# A minibinder against ArfGAP with dual PH domains 2

The binder covers a surface of ArfGAP with dual PH domains 2 made of a loop rich in aromatic side chains and a neighbouring helix that mixes hydrophobic and polar ones. All the structures and outcomes here come from computation, and none from an assay.

The target: MGDRERNKKRLLELLRAAGTGNARCADCGAADPDWASYKLGVFICLHCSGVHRNFPDISRVKSVRLDFWEDGLVEFMTHNGNLRAKAKYEARVPAFYYIPQASDCLVLKEQWIRAKYERQEFMADGKNISLTV

The starting binder, 86 residues long: GEEEEFREELRALEEFIEKQIERLEENFSPEEVEKAKQLLEEYFKKFLSLNSSSRNRRKRREFKKEFPSLSEYLDFILREIRELLQ

Predicted structure:
């Protein structure tokens, strides 16, 4: 089994690993995500991956099934994943805040995705990005 | 074209408002929800006033300077709701 096939198998196993949250898109909850951000450490669905492409300084995406994954990136995903990302990027989501679902339109998903990762509005480190202007 | 793009944005804003109201109703008092509904209605009407007619072209251009995409307007609305409910 070559390195490409081995690393694809490792990622597919990560997608199904219990206790990781990786079986659902990190952003909208869609089942069986097949894309990943190798900068943020999240597994995401096709539609949300399209949004991530709009801010490449923060997020870079690859297809789990179709792209080549080097060992270092697979290890990065192993040490991160959706549950860890949720604890980091969704630590303080206000109760009023609607969180998009898989069936919602892309504009709602884009607002949510940018708030989490580009603006980092919900981080636990006390940075409150509630801009008044 | 431009008219179809506006209609698509309007549909997205309507969907956002509907979902946002449902979320508010789950977690906040009827009084708080009513205040937030009035705020959401105000910003919906503001967006609606930017329809694609030629009379509104300058208004729409100024609006796009502050909110280059609809997602940024949604983010602004969410920040306004946060301030209202503090």
């Amino acid at each position: 089994m070559g390195d490409r096939e081995r690393n694809k198998k490792r990622l597919l196993e990560l997608l199904r690993a219990a206790g990781t949250g990786n079986a659902r898109c990190a952003d909208c909850g869609a089942a069986d995500p097949d894309w990943a951000s190798y900068k943020l450490g999240v597994f995401i669905c096709l539609h949300c991956s399209g949004v991530h492409r709009n801010f490449p300084d923060i997020s870079r995406v690859k297809s789990v099934r179709l792209d080549f994954w080097e060992d270092g990136l697979v290890e990065f995903m192993t040490h991160n994943g959706n549950l860890r990302a949720k604890a980091k990027y969704e630590a303080r989501v206000p109760a009023f805040y609607y969180i998009p679902q898989a069936s919602d339109c892309l504009v709602l998903k884009e607002q949510w995705i940018r708030a989490k990762y580009e603006r980092q509005e919900f981080m636990a480190d006390g940075k409150n990005i509630s801009l008044t202007v | 074209g431009e008219e179809e793009e506006f209609r698509e944005e309007l549909r997205a804003l309507e969907e956002f408002i509907e979902k946002q109201i449902e979320r508010l109703e789950e977690n906040f008092s009827p009084e708080e929800v009513e205040k937030a509904k009035q705020l959401l209605e105000e910003y919906f009407k503001k967006f609606l006033s930017l329809n694609s007619s030629s009379r509104n072209r300058r208004k729409r251009r100024e609006f796009k300077k502050e909110f280059p995409s609809l997602s940024e307007y949604l983010d602004f609305i969410l920040r306004e709701i946060r301030e209202l409910l503090q």

The binder's helix 1 runs along the target's Ala95, Phe96, Tyr97 and Tyr98. Its helix 4 reaches from that loop across the target's Val107, Leu108, Glu110 and Gln111 to Arg119 and Glu121. Each mutant is made from the best design so far, the incumbent, and compared with it. Replacements are always in the binder.

## Helix 4 against the target helix

How would you characterise the impact of Ser71Tyr/Arg79Ile on the bound state? It is predicted to be essentially unaltered, so the starting design remains the incumbent. Ser71 rests on the target's Glu110 and Gln111, whereas the longer tyrosine reaches Gln111 and Arg114. Isoleucine at 79 removes a positive charge from beside the target's Arg119 but makes no lasting contact. Together they bring no net gain.

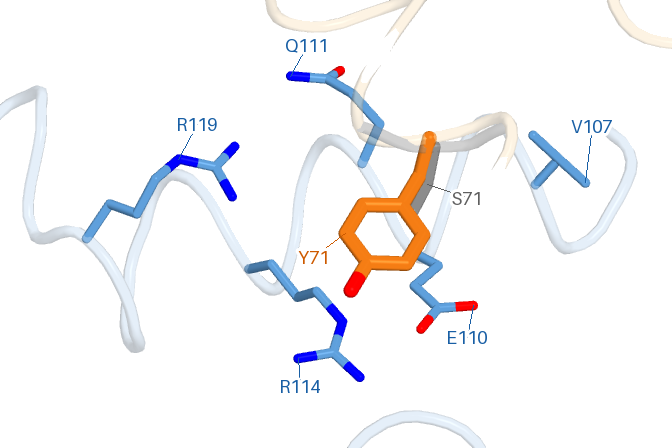
Ser71Tyr near the target's Glu110, Gln111 and Arg114, with the old side chain gray, the new one orange and target residues blue. Here and below, any dashes link polar atoms that lie close in one sampled model; a bond that most other predictions lack is treated as absent in the text.

Does Leu70Ile/Glu72Asp affect how the binder holds the target? It seems to: predicted binding weakens, and the mutant is dropped. Position 70 touches the target's Val107 with either side chain, and neither acid at 72 has a steady partner. Elsewhere, the binder's Phe16 and Leu74 lose the target's Leu108, and its Gln20 loses a hydrogen bond to the Tyr98 backbone. Both new residues favor helices less, which may disturb the fit.

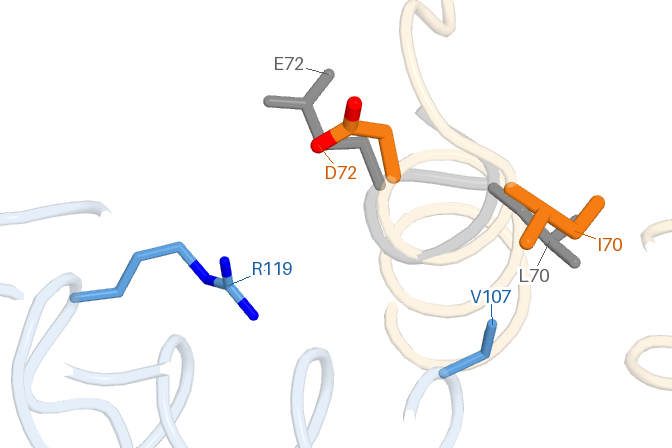
Leu70Ile/Glu72Asp with the target's Val107 and Arg119.

What is the effect of Leu78Lys on binding? Strongly negative, by prediction, and the incumbent stays. Leu78 nestles among the target's Phe96, Tyr97 and Gln111. With lysine there, the binder cannot be placed on the target with confidence, so there are no new contacts to read. The likely cost is that of putting a charge into a largely nonpolar niche.

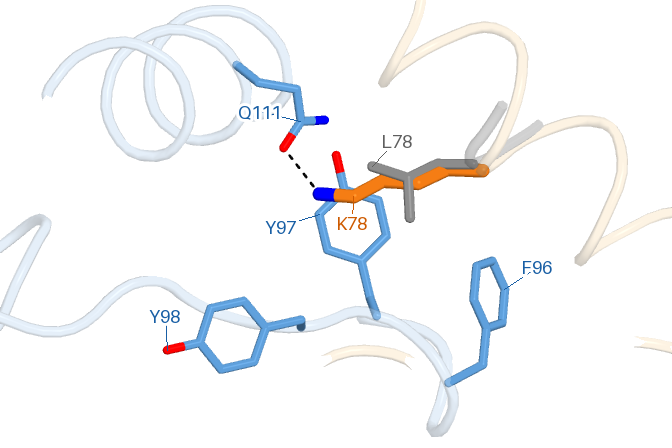
Leu78Lys with the target's Phe96, Tyr97, Tyr98 and Gln111.

What does Leu74Val/Ile81Met do to the bound state? The modelled complex is destabilised, and the pair is discarded. Leu74 spans the target's Val107, Leu108 and Gln111, while the shorter valine reaches only Gln111. Methionine at 81 meets the target's Phe96 as isoleucine does. Lost hydrophobic contact at 74 is the more plausible cause, though the replacements are not tested apart.

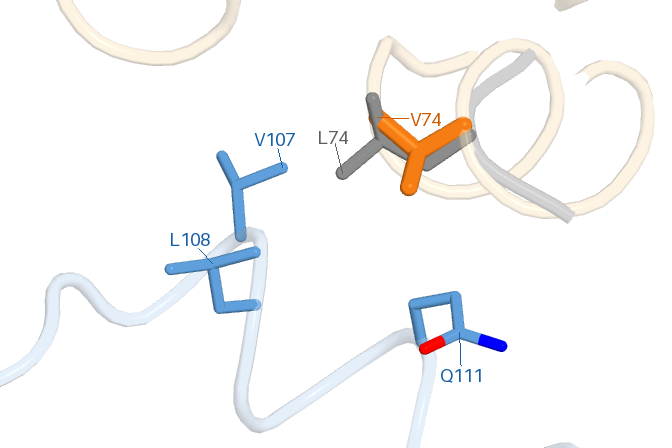
Leu74Val beside the target's Val107, Leu108 and Gln111.

Is binding affected by Asp75Met/Leu78Thr? Apparently so: it is predicted to weaken, and neither replacement is kept. Methionine gives up Asp75's salt bridge to the target's Arg119 and lies against Arg119 and Leu131. Threonine still touches the target's Phe96 and Tyr97 and hydrogen-bonds to Gln111, but offers less nonpolar surface than leucine. Helix 1 picks up backbone hydrogen bonds to the target's Ala95 and Cys105 while losing the one to Tyr98, and the gains evidently fall short.

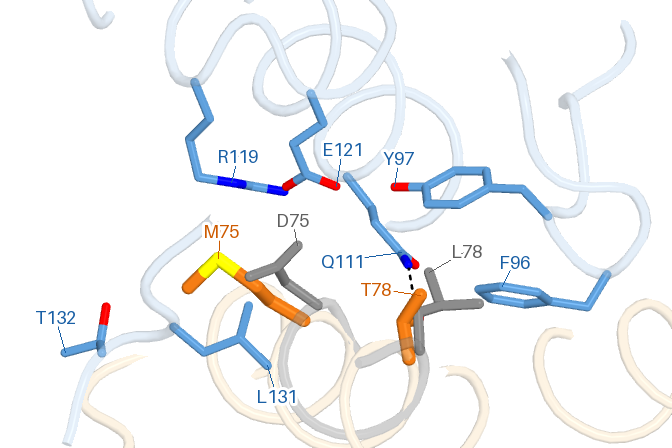
Asp75Met/Leu78Thr among the target's Phe96, Tyr97, Gln111, Arg119 and Leu131.

## Around the aromatic loop

What is the predicted effect of Arg23His/Leu85Phe? Positive, and this mutant becomes the incumbent. Histidine keeps arginine's hydrogen bonds to the backbone of the target's Ala95 and Tyr97 and still lies against Phe96 and Tyr98. At 85, phenylalanine takes over leucine's contact with the target's Phe96, and the binder's Glu15 gains a backbone hydrogen bond and packing at Cys105. A compact, less flexible donor at 23 or a second ring against Phe96 could each account for the gain.

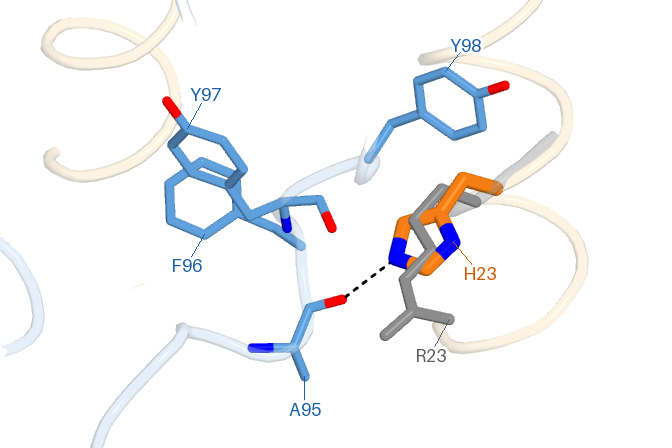
Arg23His against the target's Ala95, Phe96, Tyr97 and Tyr98.

How does the bound state respond to Phe28Tyr/Ser71Leu? It is computed to be about as stable, and the incumbent stands. Tyrosine, in the loop after helix 1, keeps contact with the target's Ala95 and Phe96 and adds a hydrogen bond to the Phe96 backbone. Leucine at 71 adds the target's Val107 to Glu110 and Gln111. Meanwhile the binder's Gln20 loses its bond to Tyr98, so these contacts may be a trade.

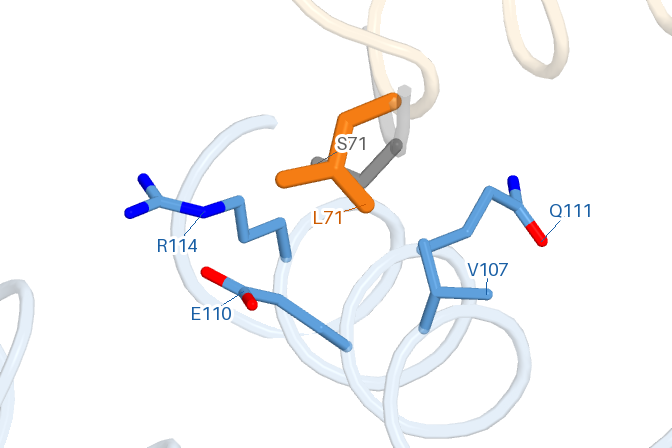
Ser71Leu with the target's Val107, Glu110, Gln111 and Arg114.

Does His23Tyr/Arg82His change binding? It seems to: predicted binding weakens sharply, and the mutant is rejected. Tyrosine lies against the target's Phe96, Tyr97 and Tyr98 and keeps the hydrogen bond to Ala95, but loses the one to the Tyr97 backbone that both arginine and histidine make. His82 keeps Arg82's contact with the target's Phe96 and adds Leu131, while the binder's Glu15 loses its bond to Cys105. Backbone bonding at 23 may matter more than ring size, although position 82 could share the blame.

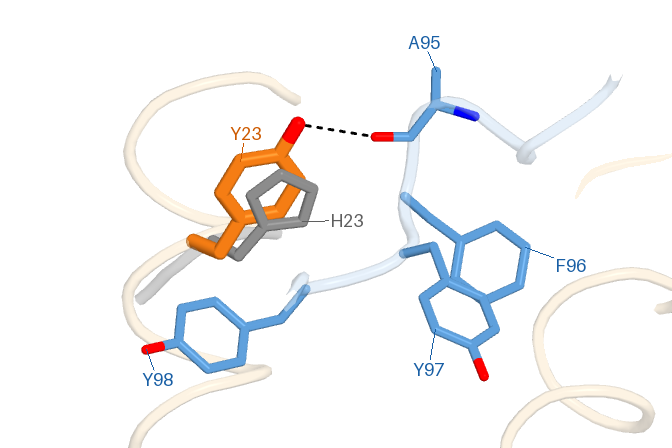
His23Tyr against the target's Ala95, Phe96, Tyr97 and Tyr98.

## The middle of helix 4 and outlying positions

What effect does Asp75Glu/Leu78Lys have on binding? A negative one, as modelled, so the incumbent is retained. Glutamate preserves the salt bridge to the target's Arg119 and touches Gln111. This time lysine has a defined position, hydrogen-bonding to the target's Tyr97 and Gln111, but it lacks leucine's contact with Phe96, and the binder's Ala12 slips off Val107. Polar partners seem a poor exchange for leucine's nonpolar fit.

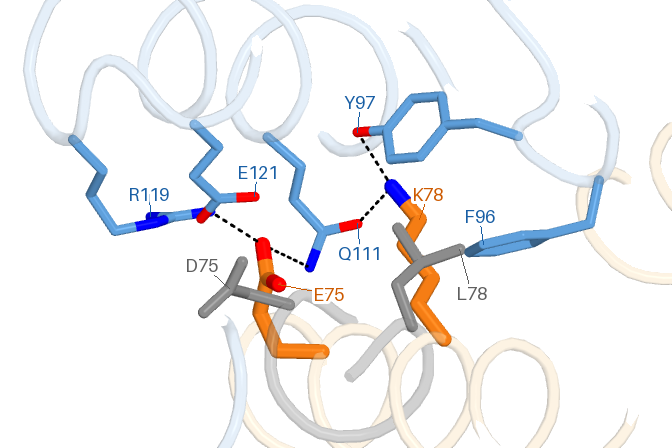
Asp75Glu/Leu78Lys with the target's Phe96, Tyr97, Gln111 and Arg119.

What is the impact of Phe28Met/Ser71Ala on the bound state? It is predicted to be stabilised, and both replacements pass into a new incumbent. Met28 covers the target's Ala95 and Phe96 as phenylalanine does, and Ala71 meets the same Glu110 and Gln111 as serine. The contacts therefore do not explain the gain. Alanine's preference for helices or methionine's adaptable shape might contribute.

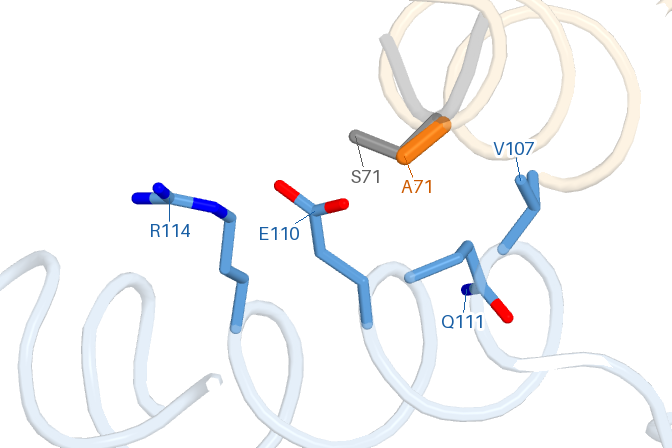
Ser71Ala with the target's Val107, Glu110, Gln111 and Arg114.

Does Arg55Lys affect binding to the target? It doesn't appear to in the prediction, and Arg55 stays. This position lies in helix 3, where neither side chain has a steady contact with the target, and the replacement conserves the charge.

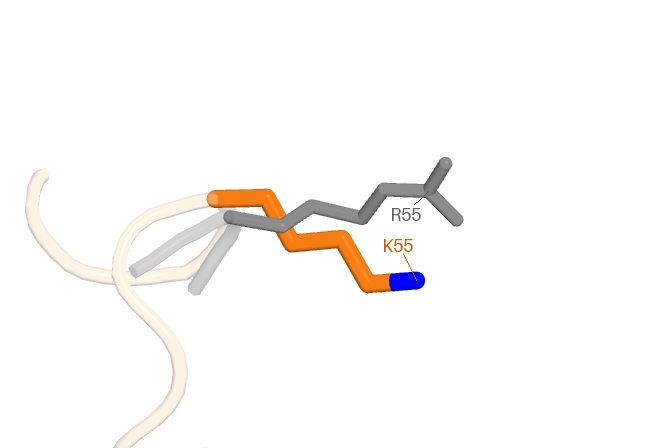
Arg55Lys, with no target residue near enough to be drawn.

What is the computed effect of Asn27Thr/Leu78Phe? Negative, so neither is carried forward. At the end of helix 1, Asn27 only grazes the target's Ala95, and threonine grazes Ala95 and Phe96. Phe78 touches the target's Tyr97 and Gln111, just as Leu78 does in this incumbent. However, the binder's Ala12, His23 and Met28 lose contact with Val107, Tyr97 and Ala95 respectively. The bulkier ring may be wedging helix 1 away.

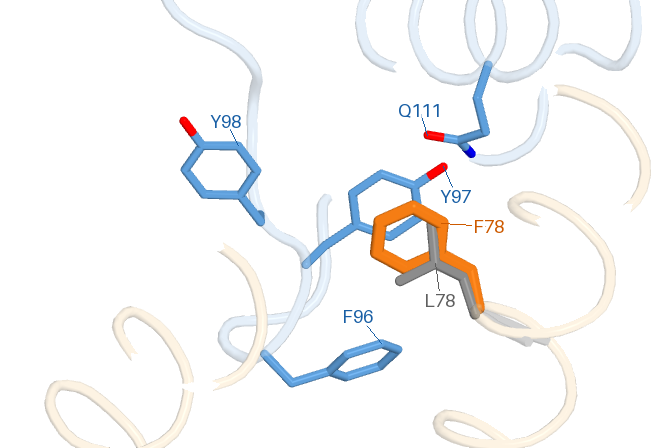
Leu78Phe with the target's Phe96, Tyr97, Tyr98 and Gln111.

## The charged edge of the site

How would you describe the bound state after Asp75Gly? It is stabilised in the model, and this mutant is the new incumbent. Asp75 forms a salt bridge with the target's Arg119 but also sits near the like charge of Glu121. Glycine merely brushes Gln111 and Arg119. The binder's Arg79 now lies against Glu121, and its Arg82 hydrogen-bonds to that residue's backbone. Removing the acid probably relieves repulsion and lets these arginines approach, which seems to outweigh the lost salt bridge.

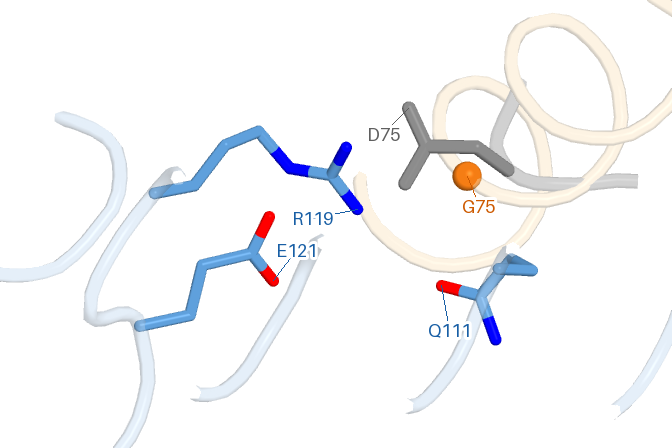
Asp75Gly near the target's Gln111, Arg119 and Glu121.

Does Ala71Arg/Leu78Ala make a difference to binding? It seems to: predicted binding is much weaker, and the mutant is set aside. Arg71 gains a salt bridge with the target's Glu110 but comes close to the positive Arg114. Ala78 only skims the target's Phe96 and Tyr97, and helix 1 loses its Val107 contact and its hydrogen bonds to Cys105 and Tyr98. Since other large residues are tolerated at 71, the hollow at 78 is the likelier cause, though arginine's charge is not tested alone.

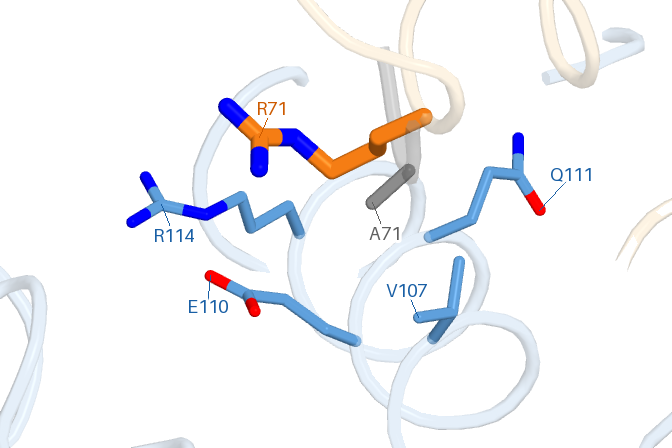
Ala71Arg with the target's Val107, Glu110, Gln111 and Arg114.

What is the expected effect of Ala71Phe/Gln86Met on binding? Neutral, leaving the incumbent in place. Phenylalanine keeps alanine's contacts with the target's Glu110 and Gln111 and extends to Arg114. The terminal residue 86 has no steady partner either way. As with tyrosine and leucine, extra bulk at 71 seems to earn little on this polar patch.

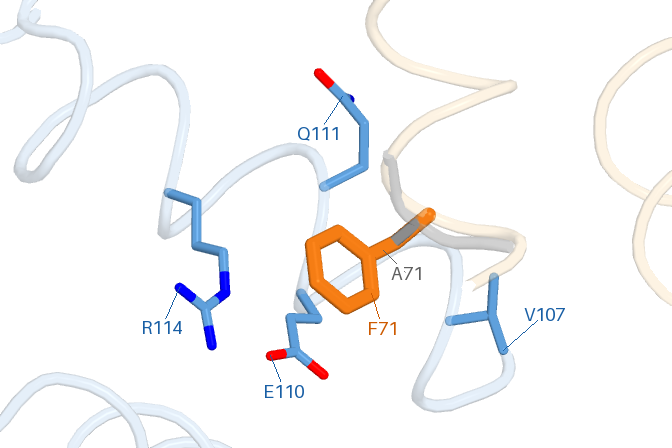
Ala71Phe with the target's Val107, Glu110, Gln111 and Arg114.

What happens to the bound state with Gly75Gln/Ile81Phe? It is predicted to be destabilised, and the mutant is not kept. Glutamine settles against the target's Arg119, and Phe81 touches Phe96 as isoleucine does. The binder's Arg79 loses the target's Glu121, Arg82 loses Pro94, and Gln20 loses its bond to Tyr98. Even an uncharged side chain at 75 may obstruct the approach that glycine allows, though the ring at 81 could also be responsible.

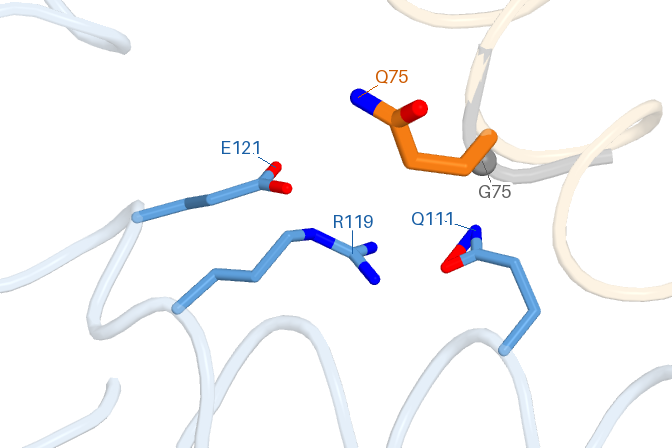
Gly75Gln near the target's Gln111, Arg119 and Glu121.

## What this surface asks of a binder

The best design overall carries Arg23His/Phe28Met/Ser71Ala/Asp75Gly/Leu85Phe. It is predicted to bind far better than the starting design, with a confidently modelled interface.

Its sequence: GEEEEFREELRALEEFIEKQIEHLEENMSPEEVEKAKQLLEEYFKKFLSLNSSSRNRRKRREFKKEFPSLAEYLGFILREIRELFQ

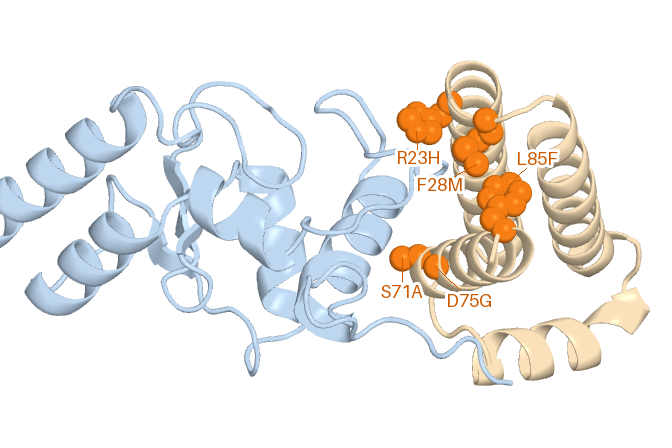
The final complex, with the target pale blue, the binder pale orange and side chains that differ from the start as orange spheres.

The predictions favor surrounding the target's Phe96 with nonpolar side chains, here the binder's Leu24, Met28, Ile81 and Phe85, while Gln20 and His23 hydrogen-bond to the loop's backbone. Along the target helix, they favor leucine at binder positions 70, 74 and 78. Position 78 looks especially demanding, since every mutant with a charged, polar, smaller or larger residue there fares worse. Glu15 and Lys19, never varied, add a hydrogen bond to the target's Cys105 and a salt bridge to Asp104.

At the charged edge, the predictions favor glycine at 75, with Arg79 forming a salt bridge to the target's Glu121 and Arg82 bonding to its backbone. Alanine suffices at 71. They argue against a charge at 78 and, less firmly because the replacements come in pairs, against shortening Leu74, putting tyrosine at 23 or placing a long side chain at 75.